Engineer: The target is a Marinobacter protein with a prolyl 4-hydroxylase-type Fe(2+) 2OG dioxygenase domain, and the site spans strands and adjoining loops. The binder is a nanobody.

Target sequence: MPANVKTRILFRSKRLNLYLVRYPEGHKVGPHLDMTSEGRLYKLNCVLVKPKAGGEFICEKNIFNLFGRVYLFRPDLYQHRVSKIERGNRWLLSFALNTSGNVPLAQ

Starting nanobody: QLQLVESGGGLVQAGGSMRLSCAASRNIIDDQMGWHRQAPGKQRELVAKIDGDFTDYADSVKGRFTISRDNTKNTVYLQMNSLKVEDTAVYYCAAQDLGSQELYWGQGTQVTVSS

Here is the predicted structure of the unmutated complex.
């Protein structure tokens, strides 16, 4: 059986997560929004290793996206996905910040 | 792949208490776990979230609802106290793997609060 996603959590707190992830060949992530309650969720993703084919990040709207290598987005507001990895692995370093507050969620 | 099965829903009188359970098909240590609810004609809303030992709640349930987990049983709980008719909804367990970001949903359990 091919291995599933392998995740190493480097830091985990109420507001900030930092993790390193390896996505194997054949993996995809369908369109979704990330879970949040009252705050805003921001993710800064750094693709350390691109697969040889597939595995492209696709998001309705990014704050910043440098050729799919480094991108900042609101995963709680905009649907996003990753296409199927056709060949190779994808290695991702991810910073997730959850800001708490009484600011209404944007839609 | 992750399967989630909710249980514990039913009919309860206002002011009463109820505990929902969500059994996961694998360990959930690296997942963000949540309870959502959807009342008729309304959008699904997050009620409570647990990420490791850190919890967060919707303002409408703070002080009344408590999310917890038992990693040895791969189970997440929602303790609901001081129930109101407004809490009537289908309650869904959700998990989002911290790394893969895949979002998994249970089938839901009905909670009905009568006056």
């Amino acid at each position: 059986m091919p291995a599933n996603v392998k995740t190493r959590i480097l830091f985990r707190s109420k507001r900030l997560n930092l993790y390193l992830v390896r996505y194997p060949e054949g993996h995809k992530v369908g369109p979704h929004l990330d879970m949040t309650s009252e705050g805003r969720l921001y993710k800064l993703n750094c693709v350390l290793v691109k697969p040889k084919a597939g595995g492209e990040f696709i998001c309705e709207k990014n704050i910043f996206n440098l050729f799919g290598r480094v991108y900042l987005f609101r995963p709680d507001l905009y649907q996003h996905r990753v296409s199927k990895i056709e060949r190779g692995n994808r290695w991702l370093l991810s910073f997730a910040l959850n800001t708490s507050g009484n600011v209404p969620l944007a839609q | 792949q992750l399967q989630l099965v909710e249980s514990g829903g039913g009919l309860v009188q206002a002011g009463g208490s109820m505990r929902l359970s969500c059994a996961a098909s694998r360990n959930i240590i690296d997942d963000q776990m949540g309870w959502h609810r959807q009342a008729p004609g309304k959008q699904r809303e997050l009620v409570a979230k647990i990420d490791g030992d850190f919890t967060d709640y919707a303002d409408s349930v703070k002080g009344r609802f408590t999310i917890s987990r038992d990693n040895t049983k791969n189970t997440v709980y929602l303790q609901m106290n001081s129930l109101k008719v407004e809490d009537t909804a289908v309650y869904y367990c959700a998990a989002q793997d911290l790394g893969s970001q895949e979002l998994y949903w249970g089938q839901g359990t009905q909670v009905t609060v009568s006056s």

How do they meet?

Analyst: With each chain numbered sequentially, not by an antibody scheme, the binder's CDR2 meets target R12 through K14, N17 and S37. Its framework covers target M35, and CDR3 reaches target Y19, Y23, H32, D34 and K43. Every structure and binding effect here is computed, not measured.

Engineer: True or false: F54T/G99R weakens binding.

Analyst: True, it is predicted to weaken. The starting binder's F54 rests against target S13 and K14, while its G99 backbone hydrogen-bonds to target Y23. The variant has no reliable pose, so neither swap can be singled out.

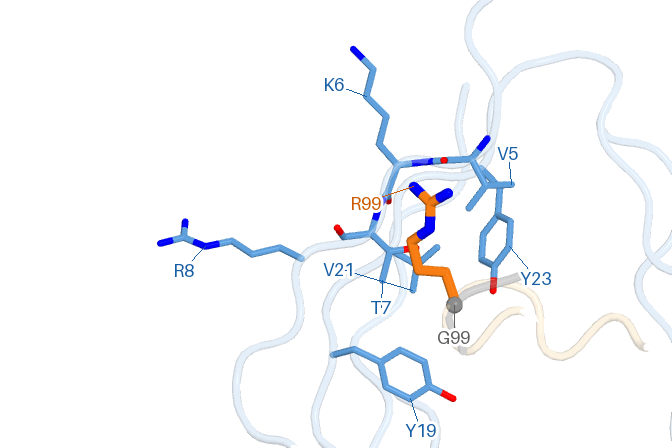
G99R is overlaid on the earlier pose near target V5, Y19 and Y23, with the old side chain gray, the new one orange and target residues blue. In every panel, a dashed line is a polar contact in that particular model; the text counts only contacts that most of the models share.

Engineer: Can I order L98W/Q101L without worrying about losing binding?

Analyst: No, predicted binding drops. In CDR3, L98 lies against target I9 and Y19, and Q101 hydrogen-bonds to target Y19 and K43. The new placement is uncertain, but leucine cannot make side-chain hydrogen bonds, and tryptophan may be too bulky.

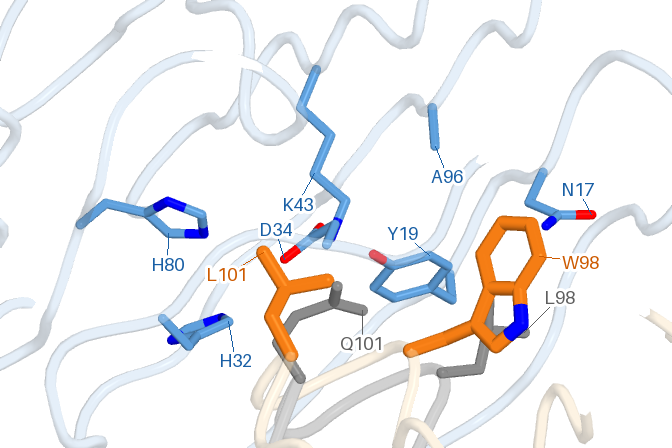
L98W/Q101L is overlaid on the earlier pose near target Y19, H32 and K43.

Engineer: What happens to binding with F54Q/L98V?

Analyst: It likely goes down in the model. The binder gives up a ring beside target S13 and K14 and shortens a side chain against target I9 and Y19. Poorer packing is plausible, though no dependable pose confirms it.

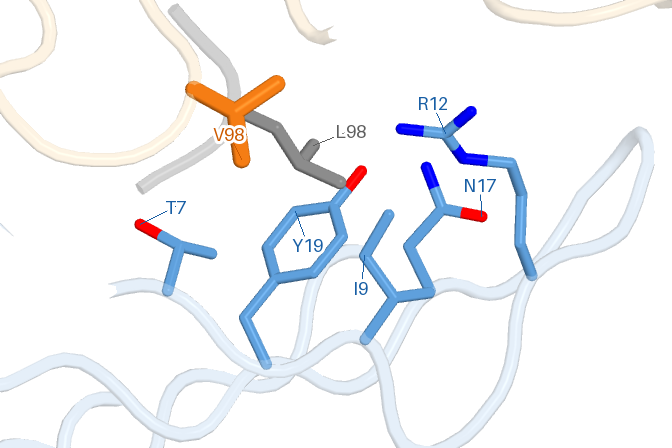
L98V is shown near target I9, R12 and Y19.

Engineer: Is M33D/S100N a better binder than the starting design?

Analyst: No, it is predicted to be poorer. Binder M33, in CDR1, grazes target M35, and binder S100 leans on target V5. The variant's placement is unresolved, so contacts don't explain the drop.

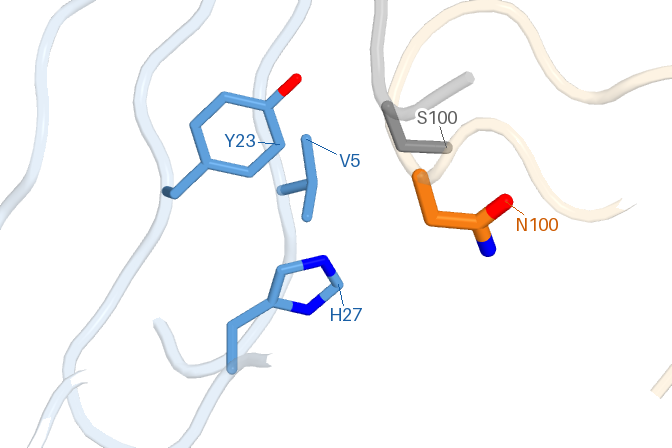
S100N is shown near target V5, Y23 and H27.

Engineer: How does D56E/Q101E stack up against the starting design?

Analyst: Ahead in predicted binding, so it becomes the current lead. The longer binder E56 keeps the hydrogen bond to target S37 and adds one to target N98. Binder E101 trades glutamine's hydrogen bonds with target Y19 and K43 for a salt bridge to K43 and hydrogen bonds to target H32 and H80. That may outweigh repulsion from nearby target D34, though either swap could drive the gain.

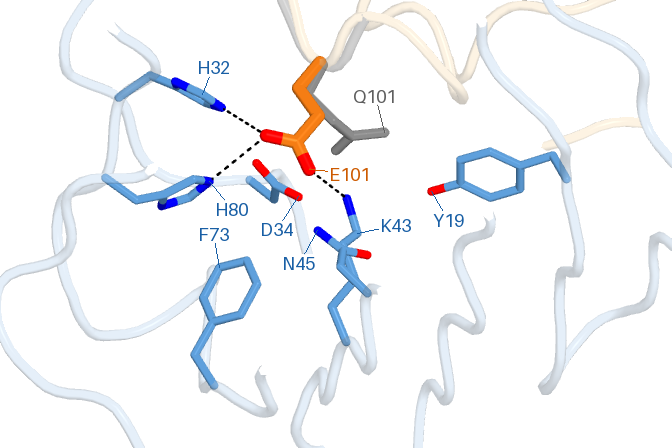
Q101E is shown near target H32, D34, K43 and H80.

Engineer: Rank Q32Y against the current lead: which binds more strongly?

Analyst: The current lead, by a wide predicted margin. Binder Q32, in CDR1, only brushes target N17 and M35, yet tyrosine leaves no trustworthy pose. There may be too little room for a ring.

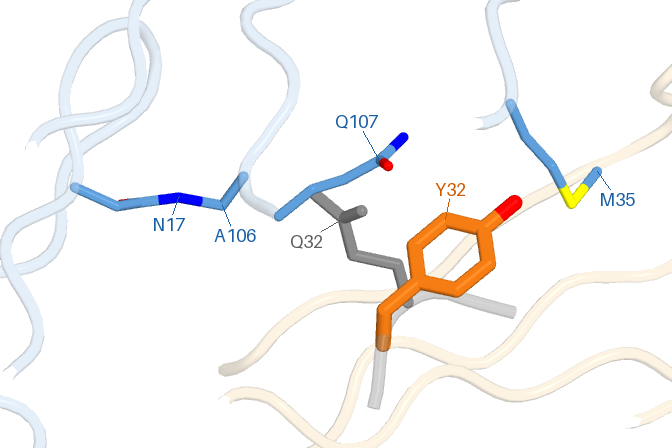
Q32Y is shown near target N17 and M35.

Engineer: True or false: D51N/S100T weakens binding.

Analyst: False, predicted binding strengthens, and both swaps carry forward. Binder T100 keeps serine's contact with target V5 and adds packing on target H27, perhaps through its extra methyl. Binder N51 gives up aspartate's salt bridge to target R12 and hydrogen bond to target N17, while binder F54 gains contact with R12. Packing may compensate, but neither swap is isolated.

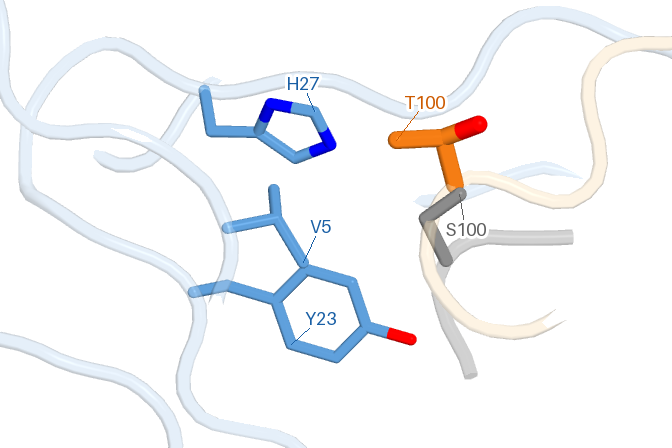
S100T is shown near target V5, Y23 and H27.

Engineer: Can I order Q96Y/G99T without losing binding?

Analyst: No, expect a steep drop. Binder Q96 hydrogen-bonds to target D34 and the M35 backbone, an arrangement tyrosine probably cannot copy. Threonine may also distort the binder's G99 backbone beside target Y23. The variant settles into no convincing pose.

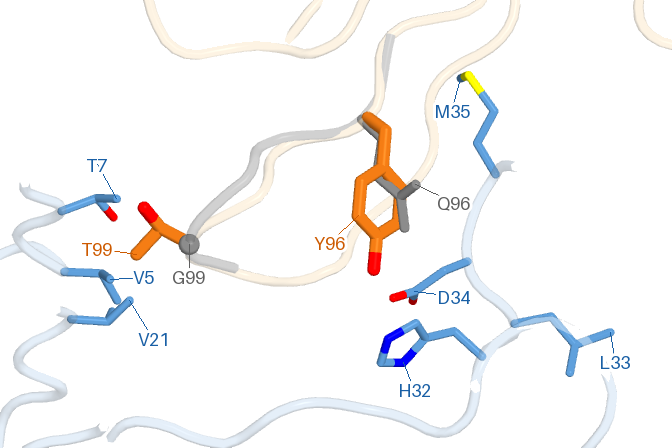
Q96Y/G99T is overlaid on the earlier pose near target V5, D34 and M35.

Engineer: What happens to binding with F54Y/E101D?

Analyst: It is predicted to fall. Binder Y54 covers target R12 through K14 as phenylalanine does. Binder D101 keeps the salt bridge to target K43 but loses the hydrogen bond to target H80, and bonds to target H32 only through backbone. Shorter reach may be the cost, although tyrosine could contribute.

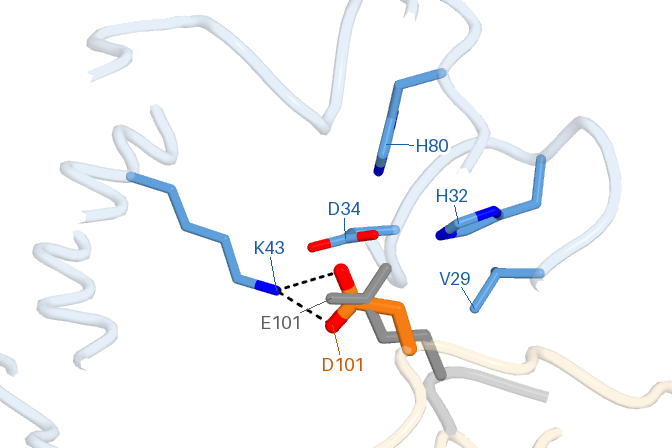
E101D is shown near target H32, K43 and H80.

Engineer: Is Q32L/A94Y a better binder than the current lead?

Analyst: No, it is modelled as far poorer. Binder Q32 now rests on target M35, which binder A94 just skims. Tyrosine might crowd that methionine, or glutamine's polarity might be missed, but the variant cannot be placed reliably.

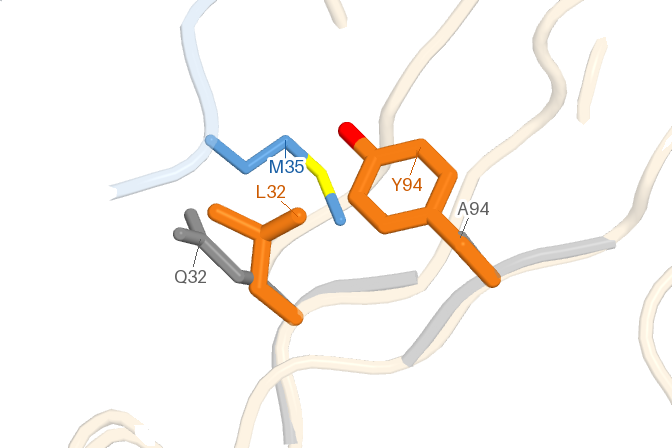
Q32L/A94Y is overlaid on the earlier pose near target M35.

Engineer: How does A58H/G99W stack up against the current lead?

Analyst: Far behind in predicted binding, with no clear pose. Binder A58 hardly reaches target E38, while binder G99 bonds to target Y23. Every variant replacing this glycine loses, suggesting CDR3 needs its smallness or flexibility, though each carries a second swap.

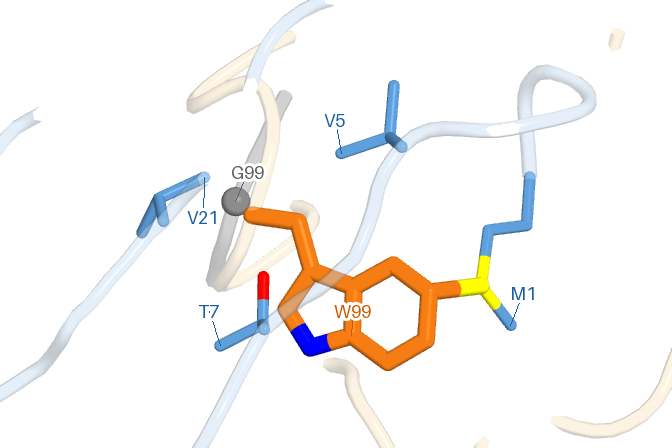
G99W is shown near target V5, T7 and V21.

Engineer: Rank G34R/N51T against the current lead.

Analyst: The current lead is predicted to bind much more strongly. Binder G34 lies at the edge of target M35, and binder N51 lightly touches target R12, N17 and Y19. Arginine may fit badly beside the hydrophobic methionine, but the new contacts are unknown.

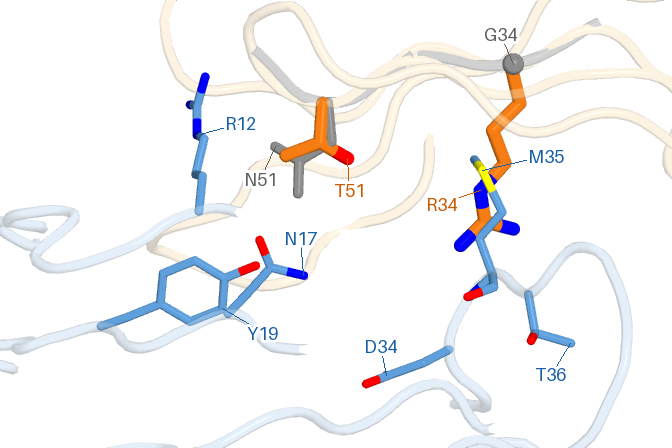
G34R/N51T is overlaid on the earlier pose near target R12, N17 and M35.

Engineer: True or false: L98I weakens binding.

Analyst: False, computed binding improves, making this the current lead. Binder I98 stays against target Y19 but loses leucine's contact with target I9. Elsewhere, binder K49 and E56 gain hydrogen bonds to the backbones of target T36 and E38, respectively, and binder N51 settles against target R12. Isoleucine branches closer to the backbone, which may seat the nanobody differently.

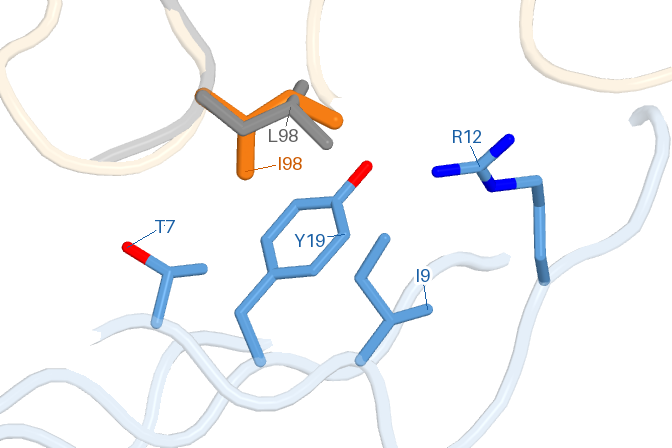
L98I is shown near target I9, R12 and Y19.

Engineer: Can I order K49Y/G52Q without losing binding?

Analyst: No, predicted binding falls sharply. In CDR2, K49 lies along target M35 and bonds to the target T36 backbone, while G52 grazes target R12. No reliable pose emerges, but a rigid ring probably cannot mimic lysine's flexible stem and charged tip.

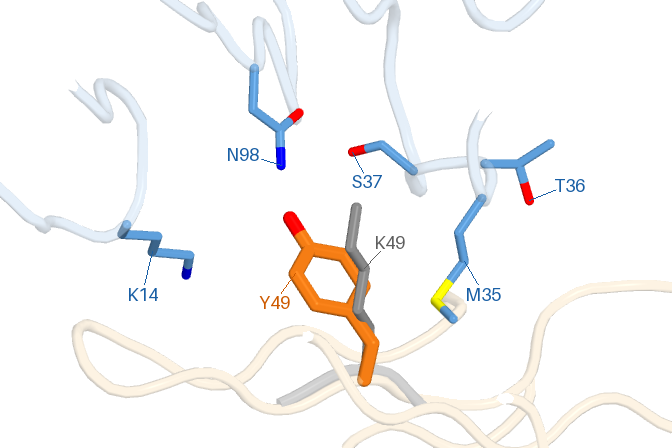
K49Y is overlaid on the earlier pose near target M35, T36 and S37.

Engineer: What happens to binding with G52D/E56N?

Analyst: It drops steeply in the prediction. Binder D52 gains a salt bridge to target R12, but binder N56 loses glutamate's hydrogen bonds to target S37, N98, S100 and the E38 backbone. Binder K49 and N51 also lose hydrogen bonds. The new charge pair apparently cannot replace that network.

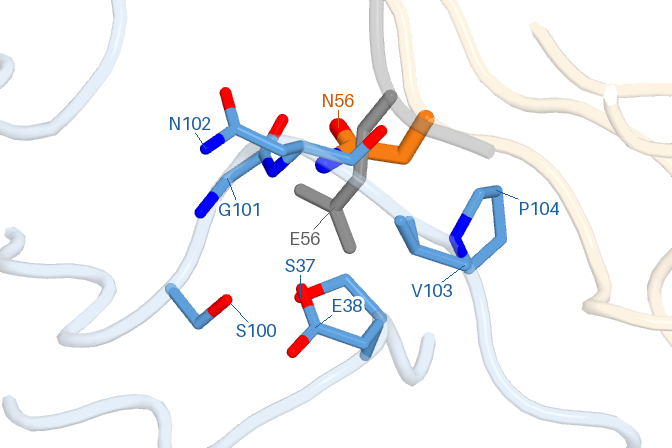
E56N is shown near target S37, E38 and S100.

Engineer: Is K49L/F54L a better binder than the current lead?

Analyst: No, it is predicted to be much poorer. Binder L49 still contacts target M35 but cannot make lysine's bond to target T36. Binder L54 keeps target S13 and K14 but loses R12, and binder E56 loses its bonds to target E38 and N98. Hydrophobicity alone seems insufficient here.

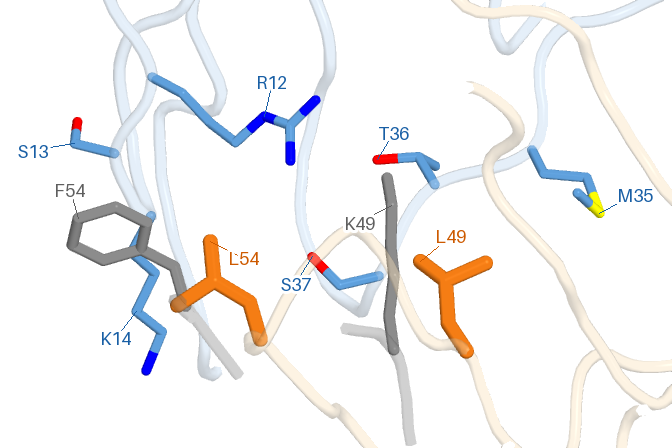
K49L/F54L is shown near target R12, K14, M35 and T36.

Engineer: How does G34W/K49N stack up against the current lead?

Analyst: Behind it in predicted binding. Binder W34 presses on target M35, which glycine only skims, but binder N49 merely brushes target S37, giving up lysine's contacts. Binder E56 again loses its bonds to target E38 and N98, so the lysine may help position it.

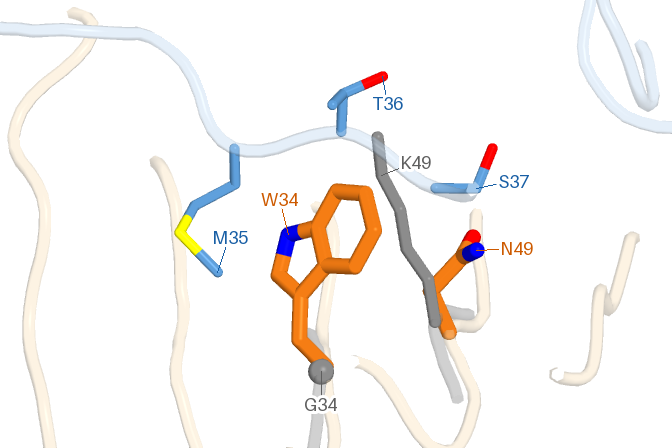
G34W/K49N is shown near target M35, T36 and S37.

Engineer: Which design is best overall?

Analyst: The one carrying D51N/D56E/L98I/S100T/Q101E. Its predicted binding is far better than the starting design's, with moderate confidence in the interface.

Final sequence: QLQLVESGGGLVQAGGSMRLSCAASRNIIDDQMGWHRQAPGKQRELVAKINGDFTEYADSVKGRFTISRDNTKNTVYLQMNSLKVEDTAVYYCAAQDIGTEELYWGQGTQVTVSS

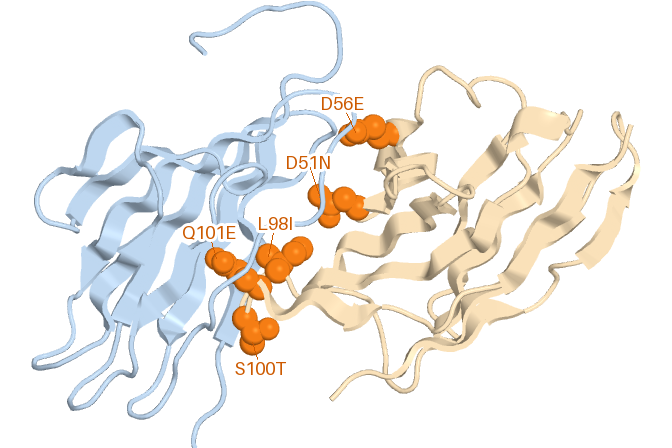
The final complex shows the target in pale blue and the binder in pale orange, with side chains changed from the start as orange spheres.

Engineer: What does this target want from a binder?

Analyst: The predictions favor long acidic side chains at binder positions 56 and 101, the first reaching target S37, E38, N98 and S100, the second target H32 and K43. Binder K49 and Q96 supply long hydrogen-bonding side chains for the target's D34 to T36 stretch.

For packing, they favor binder I98 against target Y19, the only gain traced to a single swap. The best design also has the aromatic binder F54 over target R12 through K14, the small binder T100 on target V5, and the neutral binder N51, which in the final model hydrogen-bonds to target R12 and N17.

They disfavor tyrosine at binder position 32. On the less direct evidence of paired swaps, they also argue against replacing binder K49, Q96 or G99, shortening either glutamate, or adding bulk around target M35.